# Changing a minibinder against the bacterial DNA-binding protein HU

Target, HU: MNKMDVINKLGEDLKLNQKIAKIAVDTIIDTIKKAIIGGERVEIRGFGSFSLRHYKSYTGRNPKSGEVVNVEPKRLPYFKVGKELKDMIWKG

Starting binder: QTLPFGSEMLVRSAARLSSKIEAKKKKGEFDDLDDMKQAVAVFKDAAKNPEKSEKTAKLIAKLLQ

Predicted complex (target, then binder):
Amino acid sequence: MNKMDVINKLGEDLKLNQKIAKIAVDTIIDTIKKAIIGGERVEIRGFGSFSLRHYKSYTGRNPKSGEVVNVEPKRLPYFKVGKELKDMIWKG
Amino acid sequence: QTLPFGSEMLVRSAARLSSKIEAKKKKGEFDDLDDMKQAVAVFKDAAKNPEKSEKTAKLIAKLLQ
């Protein structure tokens, strides 16, 4: 289901024209993104959760040159798959 | 902190869109303001209705797959 399909379906369910439905969908996506960036975990029942993972700074070696490098701390988006979605992916 | 999707997400979306409306007003940008205000009203109404909030959550989850 692509974004336009979601917009159209939301408009049908809530009796919205397409323009208002698009604003609603865009706002919800932005709200989720901002919550995740702010360090919150966003849980969607029956689907999974989104969060940031915190990775420490460490010192390692460049595998091509052997040169020692320092890897800066990172905050990366992380999606934990819920059991229902995991079952769908795993079954094929 | 965990943000459960559904009514609380819709409440936050209403607040977020309201802030954008006020920012556009300060900049003198008036395009789409009525549509944005209607979307705020939709968020507030849907947040109070468990059936609407659940349907919305399931639709958005499908987009994020």
């Amino acid at each position: 289901m692509n974004k336009m399909d979601v917009i159209n379906k939301l408009g049908e369910d809530l009796k919205l024209n397409q323009k208002i439905a698009k604003i609603a969908v865009d706002t919800i996506i932005d709200t989720i993104k901002k919550a995740i960036i702010g360090g919150e975990r966003v849980e969607i029942r029956g689907f999974g959760s989104f969060s940031l993972r915190h990775y420490k700074s460490y010192t390692g070696r460049n595998p091509k040159s052997g040169e020692v490098v320092n890897v800066e701390p990172k905050r990366l988006p992380y999606f934990k798959v819920g059991k229902e979605l995991k079952d769908m992916i795993w079954k094929g | 902190q965990t943000l459960p999707f559904g009514s609380e997400m819709l409440v936050r979306s209403a607040a977020r869109l309201s802030s954008k409306i006020e920012a556009k007003k300060k900049k003198g940008e008036f395009d789409d303001l009525d549509d944005m205000k209607q979307a705020v009203a939709v968020f507030k109404d849907a947040a109070k209705n468990p059936e609407k909030s659940e349907k919305t959550a399931k639709l958005i989850a499908k987009l994020l797959q």

All structures and binding outcomes here are computed predictions, not measurements.

## 1. L3I+K20Q+A61F

Q: In the binder's strand, L3 touches target V42 and makes backbone hydrogen bonds to R41 and E43. K20 (helix 1) forms a salt bridge with target D30, and A61 (helix 3) meets target I44 and F47. How does this mutant compare with the start?

A: It is predicted to bind about equally well and is not kept. I3 retains the backbone bonds, Q20 only grazes D30, and F61 reaches target I44, G48, F50 and F79. Added nonpolar contact may offset the lost bridge.

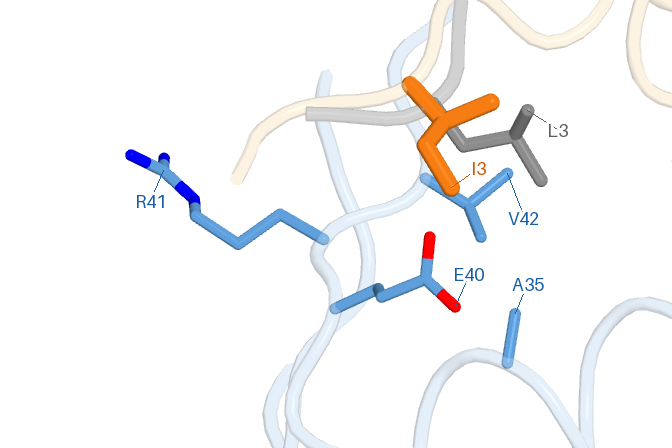
L3I, with the old side chain gray, the new one orange, and target A35, E40, R41 and V42 blue. Only one of the repeated predictions is pictured each time, with dashes for its possible hydrogen bonds; the text follows the consensus of the predictions, so the two can differ.

## 2. R16M+Q65L

Q: R16 (helix 1) pairs with target D30 but lies near the like-charged K34. Terminal Q65 touches target F47. What do nonpolar replacements do?

A: The calculation is about indifferent, so the start stays. M16 lies along target T27, D30, T31 and K34, while L65 adds target F50 and F79. Position 16 sheds both an attraction and a repulsion, which may cancel.

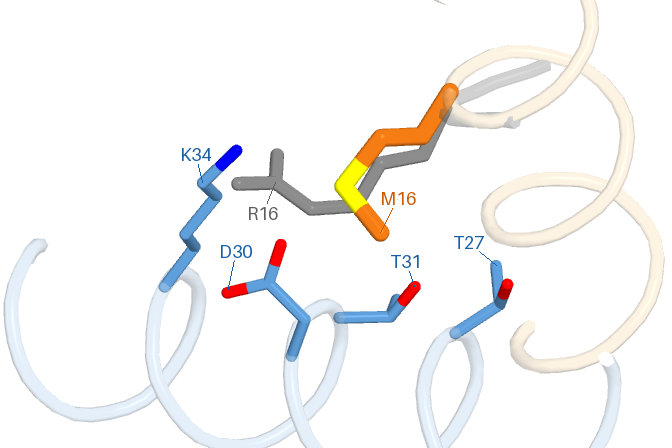
R16M beside target T27, D30, T31 and K34.

## 3. R12Y+L64I

Q: R12 (helix 1) forms a salt bridge with target E40, and L64 (helix 3) touches target F50. How does this mutant fare?

A: Predicted binding is similar, and neither change is kept. The binder shifts: Y12 lies among target T31, V42, I44, S49, F50 and F79, hydrogen bonding to the V42 backbone, and I64 meets target I32. The strand loses its bonds to target R41, perhaps balancing these gains.

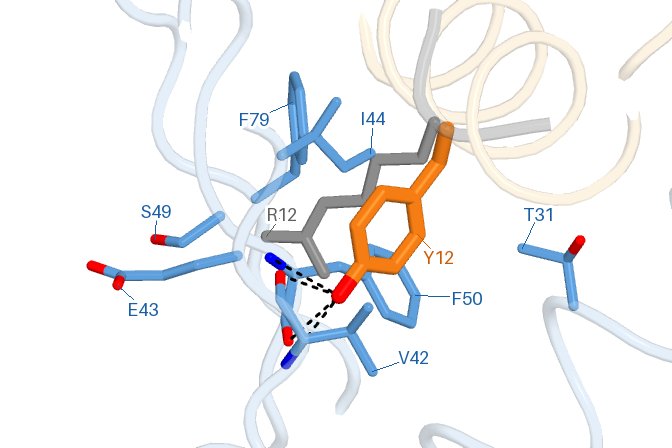
R12Y near target V42, I44, F50 and F79, with the old binder overlaid on the new pose.

## 4. T2D+L3D

Q: In the strand, T2 touches target E43, while L3 touches V42 and bonds to the target backbone. What happens with two aspartates?

A: The mutant is a comparable predicted binder and is set aside. D2 brushes target R45, D3 has no stable partner, and the backbone bonds to target R41 and E43 disappear. The contacts do not explain why this costs so little.

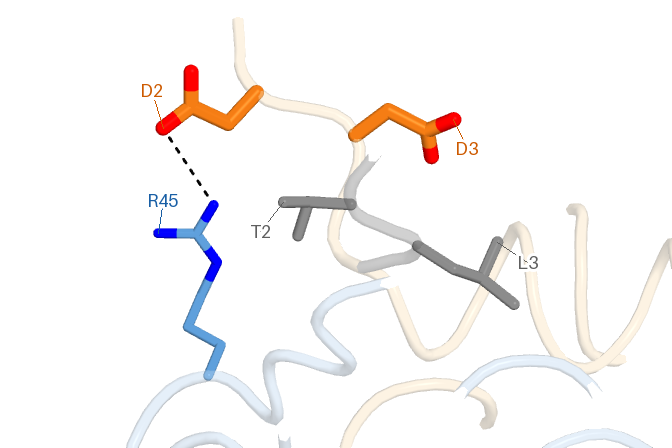
T2D+L3D near target R45, with the old binder overlaid on the new pose.

## 5. L3M+E54R

Q: Strand residue L3 rests against target V42, whereas E54 (helix 3) has no lasting target contact. What follows from changing both?

A: The calculation favors this mutant, which becomes the best design so far. M3 keeps leucine's contacts, and R54 only skims target F47. Binder F5 and I60 now reach target F50, so subtle repacking may help, though neither change can be credited alone.

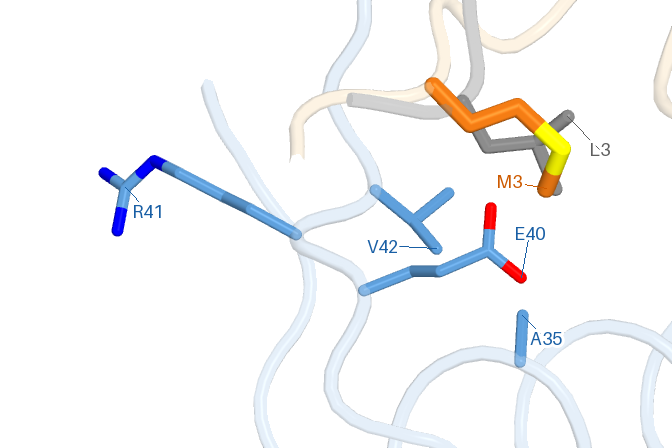
L3M beside target A35, E40, R41 and V42.

## 6. Q1R+L17Y

Q: Terminal Q1 bonds to the backbone of target R41, and L17 (helix 1) touches target I23. How does this mutant compare with the best design so far?

A: It is a far poorer predicted binder and is dropped. R1 adds target E40 and Y17 adds target T27, but binder K20 loses its bridge to D30. Tyrosine may be too bulky between these helices.

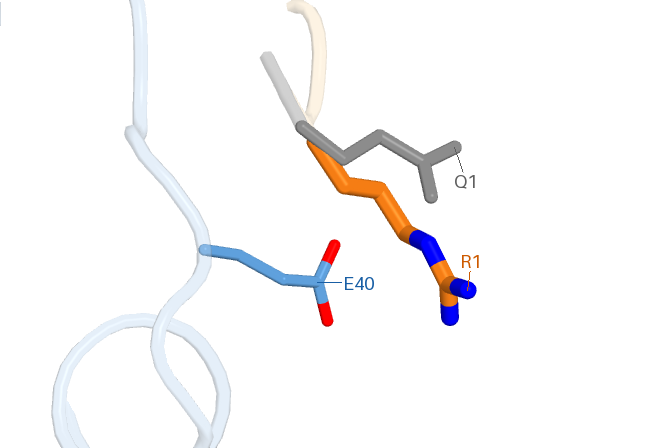
Q1R beside target E40.

## 7. F5N+S13H+F43N

Q: Loop residue F5 touches target I28, I32, I44 and F50. S13 (helix 1) hydrogen bonds to target T31, and F43 (helix 2) covers target A24, T27 and I28. What do these polar replacements do?

A: The mutant is strongly disfavored by the calculation and discarded. It cannot be placed reliably on HU, plausibly because two asparagines cover nonpolar surface poorly.

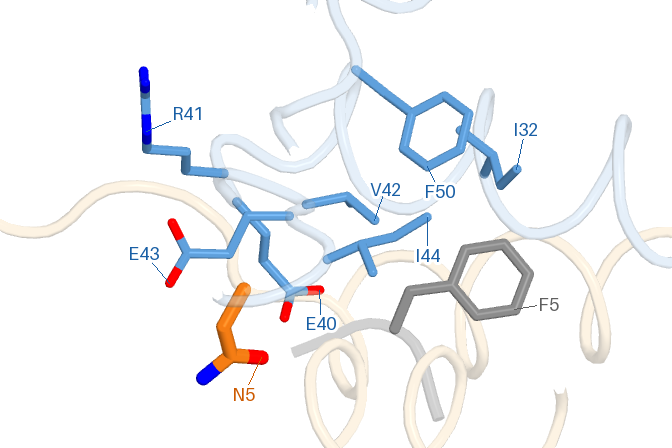
F5N overlaid on the earlier pose, near target I32, V42, I44 and F50.

## 8. F43L+L63Y

Q: F43 (helix 2) covers target A24, T27 and I28, and L63 (helix 3) meets target K3 and V6. What if one shrinks and the other grows?

A: The mutant is predicted to bind worse and is not kept. L43 has the same partners, while Y63 adds target N2 and I29. Leucine may fill the ring's space less completely, but this pair cannot separate the effects.

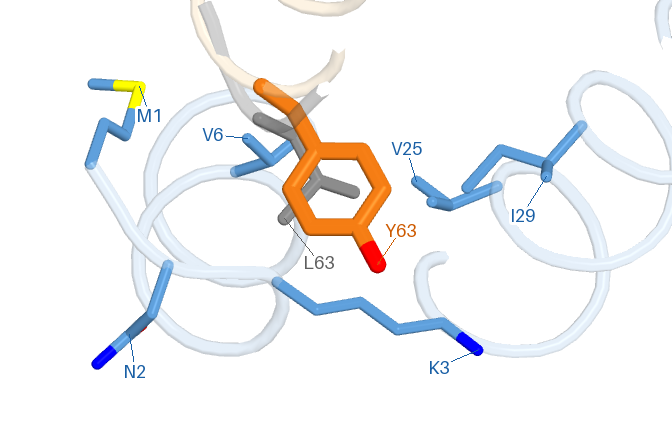
L63Y beside target N2, K3, V6 and I29.

## 9. R12E+L59F

Q: R12 (helix 1) pairs with target E40, and L59 (helix 3) touches target M1, K9 and L10. What do a reversed charge and a ring bring?

A: Predicted binding is much worse, and both are dropped. E12 loses the bridge and touches target T31, while F59 trades target M1 for D13. Repulsion from E40 or crowding by the ring could be responsible.

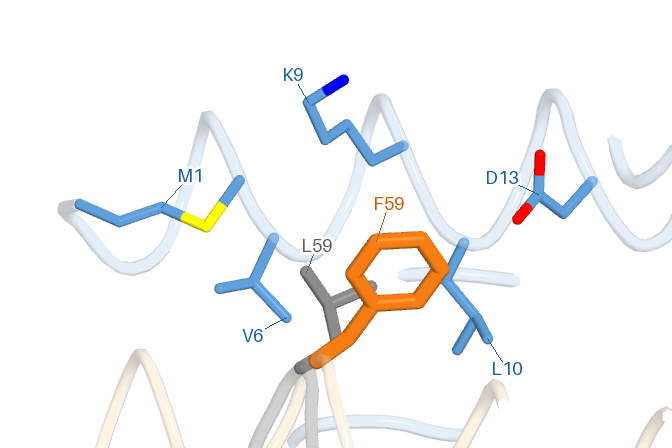
L59F beside target M1, V6, K9, L10 and D13.

## 10. P4H+F5I

Q: Strand residue P4 grazes target E43, and neighboring F5 touches target I28, I32, I44 and F50. How does this pair fare?

A: The mutant is a better predicted binder and becomes the best design so far. H4 rests against E43, and I5 contacts target I32, V42 and I44 while keeping its backbone bond to E43. Binder M3 gains target T31, I32 and A35, as binder M9 gives up the first two. Together, the changes may let the strand settle closer.

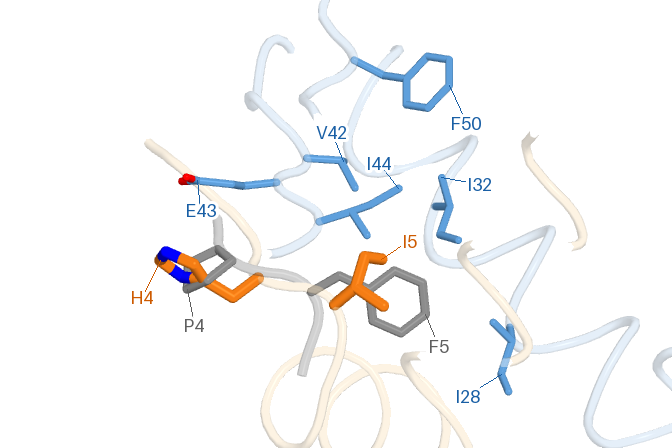
P4H+F5I beside target I32, V42, E43 and I44.

## 11. L10F+R16Y+L63S

Q: In binder helix 1, L10 skims target I28 and R16 pairs with target D30. L63 (helix 3) touches target K3, V6 and I29. What is the result?

A: The calculation disfavors the mutant, so it is dropped. F10 gains little, Y16 touches D30 and K34 without a salt bridge, and S63 only brushes target M1 and V6. Serine is probably too small and polar for this patch.

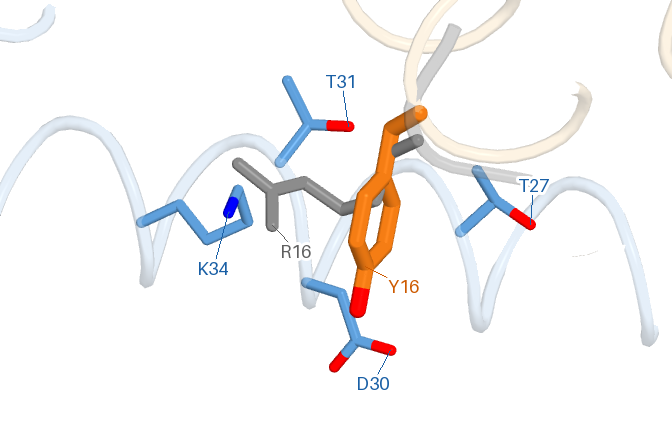
R16Y beside target T27, D30, T31 and K34.

## 12. M3P+L17K+I60R

Q: Strand residue M3 touches target T31, I32, A35 and V42 and bonds to the target backbone. L17 (helix 1) meets target I23, and I60 (helix 3) meets target I28. What do proline and two positive charges do?

A: The mutant is predicted to bind far worse and is discarded. No dependable complex emerges. Proline cannot donate a backbone hydrogen bond, and burying charges against isoleucines is costly, so any of the three could contribute.

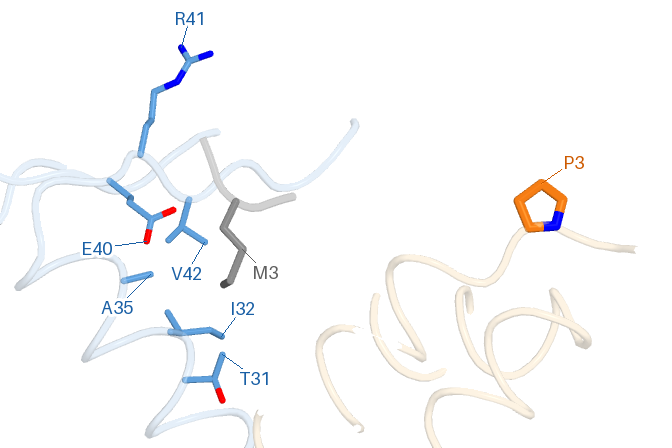
M3P overlaid on the earlier pose, near target T31, I32, A35 and V42.

## 13. K55R+K62E

Q: In helix 3, K55 touches target D13 and K62 touches target M1. How does this mutant compare?

A: Predicted binding is about level, and neither change is kept. R55 forms a salt bridge with D13, and E62 still touches M1. Competition from water may limit the new bridge's value.

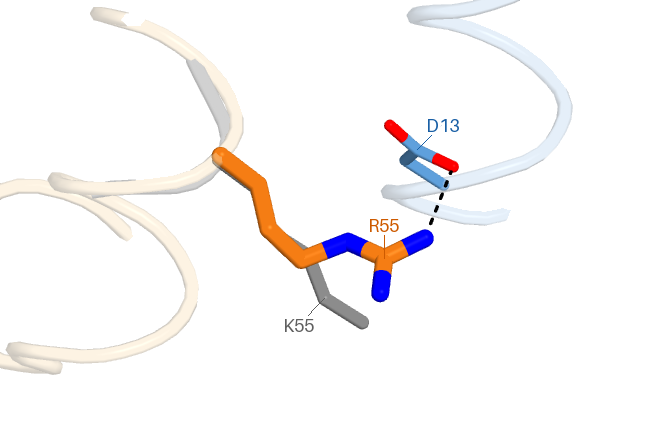
K55R beside target D13.

## 14. H4Y+L17H

Q: Strand residue H4 lies against target E43, and L17 (helix 1) against target I23. What happens here?

A: The mutant is a much poorer predicted binder and is dropped. Its placement is too uncertain to read contacts. Tyrosine, lysine and histidine at 17 all accompany large losses, suggesting that I23 prefers an aliphatic partner, although none is tested alone.

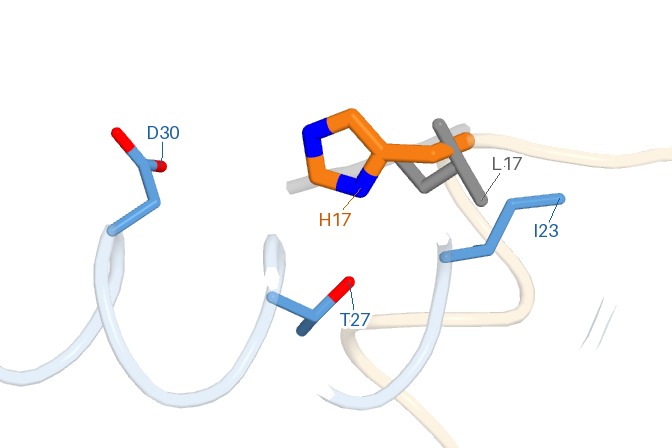
L17H near target I23, T27 and D30.

## 15. R16L+D35S+L63Y

Q: R16 (helix 1) pairs with target D30 near K34. D35 (helix 2) pairs with target K19 and touches I20, and L63 (helix 3) meets target K3, V6 and I29. How does this combination fare?

A: It is favored by the calculation and becomes the best design so far. Despite two lost salt bridges, binder L16 spreads across target T27, D30, T31 and K34, S35 still touches K19, and Y63 adds target N2. Broader packing and less repulsion from K34 may help jointly. L63Y also appears in mutant 8, hinting that F43L is the liability there.

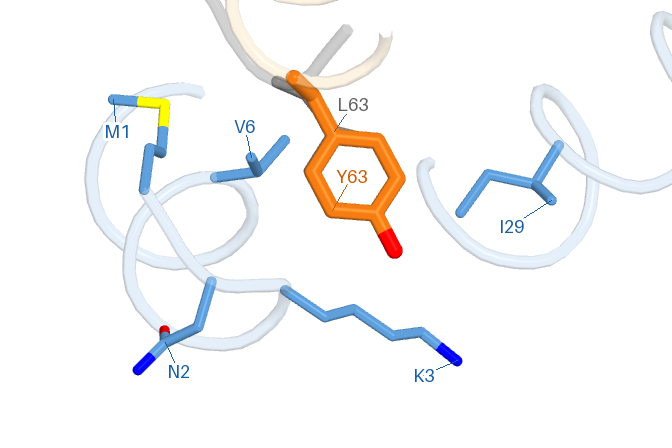
L63Y beside target M1, N2, K3, V6 and I29.

## 16. K20P+L59F

Q: K20 (helix 1) pairs with target D30, and L59 (helix 3) sits among target M1, V6, K9 and L10. What do these replacements do?

A: The calculation strongly disfavors the mutant, which has no trustworthy bound structure and is dropped. Proline probably disturbs the helix. L59F also accompanies the large loss in mutant 9, so its ring may fit poorly.

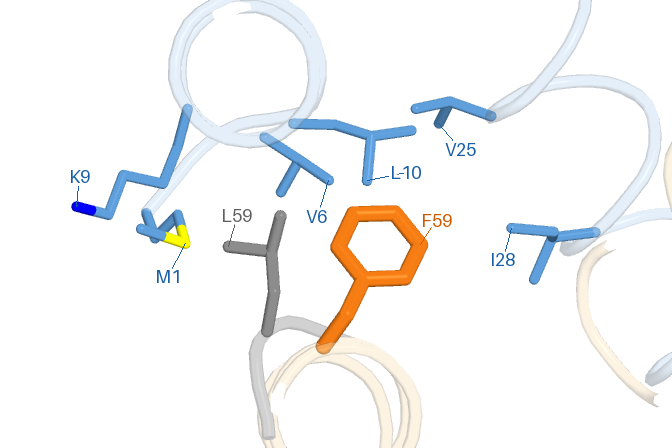
L59F overlaid on the earlier pose, near target M1, V6, K9 and L10.

## 17. R12T+A39K+L64G

Q: R12 (helix 1) pairs with target E40, A39 (helix 2) touches target I23, and L64 (helix 3) grazes target I32 and I44. What is the outcome?

A: The mutant is predicted to bind much worse and is discarded. There are no reliable contacts to inspect, but lysine may crowd I23 and glycine may loosen helix 3. The lost bridge seems an insufficient explanation, since mutant 3 tolerates that loss.

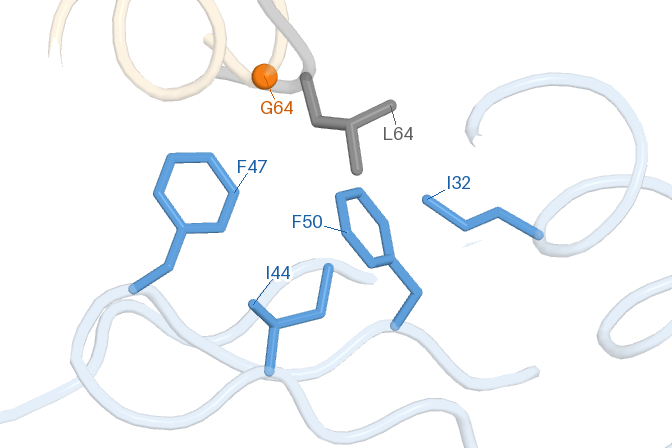
L64G near target I32, I44, F47 and F50.

## 18. F43M+L64F

Q: F43 (helix 2) covers target A24, T27 and I28, while L64 (helix 3) skims target I32 and I44. What if one ring is removed and another added?

A: The mutant is a poorer predicted binder and is not kept. M43 retains those partners and F64 engages target I32, I44, F47 and F50, but binder A61 loses I44 and F47. F64 may simply displace A61, while methionine may fit less snugly than the original ring.

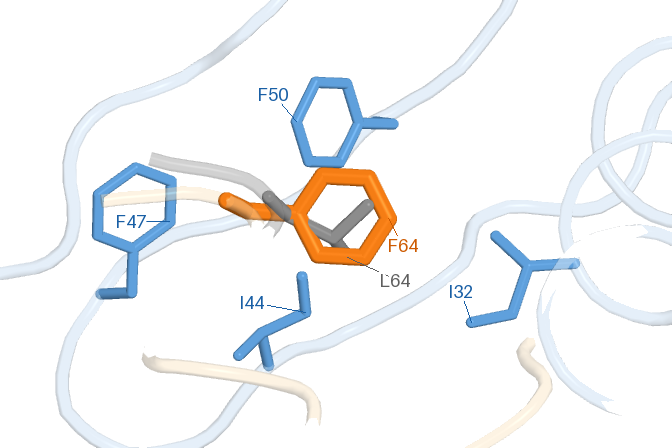
L64F beside target I32, I44, F47 and F50.

## 19. D32W+S35F+Q38I

Q: Loop residue D32 forms a salt bridge with target K19. In helix 2, S35 also touches K19, and Q38 meets target I20. How do three hydrophobic replacements fare?

A: They are strongly disfavored by the calculation and dropped. No convincing complex is found. Bulky rings may crowd K19 while leaving its charge unpaired.

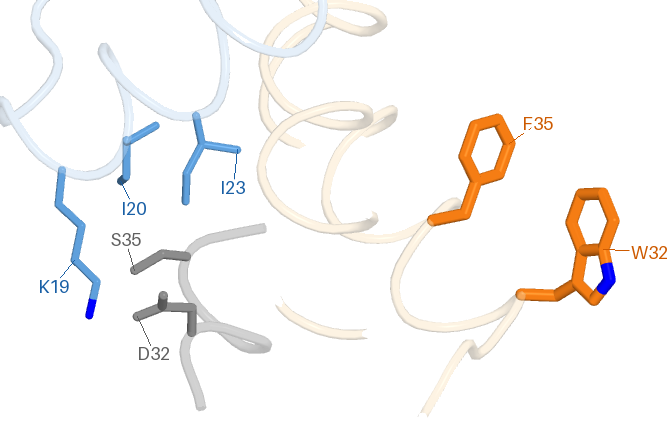
D32W+S35F overlaid on the earlier pose, near target K19, I20 and I23.

## What HU wants from a binder

Mutant 15 is the best overall. It carries L3M+P4H+F5I+R16L+D35S+E54R+L63Y and is predicted to bind far better than the start, with a confidently modelled interface.

Final binder: QTMHIGSEMLVRSAALLSSKIEAKKKKGEFDDLDSMKQAVAVFKDAAKNPEKSRKTAKLIAKYLQ

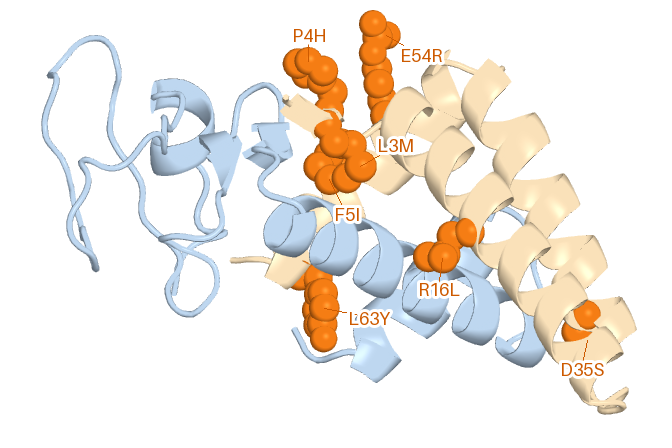
The final complex, with HU pale blue, the binder pale orange, and side chains that differ from the start as orange spheres.

The predictions favor well-fitted nonpolar coverage, though changes always come in groups, so individual preferences are inferred. Binder M3 and I5 together cover target I32, V42 and I44 while pairing with the backbone of R41 and E43. Against the target helix spanning I23 to K34, the favored binder has leucines at 16 and 17, alanine at 39, phenylalanine at 43 and isoleucine at 60. Near the target's N-terminus, it has leucine at 59 and a large residue, tyrosine, at 63.

Binder R12, K20 and D32 retain salt bridges with target E40, D30 and K19, but extra bridges need not improve predicted binding. The predictions argue against proline at 3 or 20, charged or polar residues facing target I23 and I28, smaller side chains at 43, phenylalanine at 59, serine at 63, and bulky hydrophobic groups around target K19.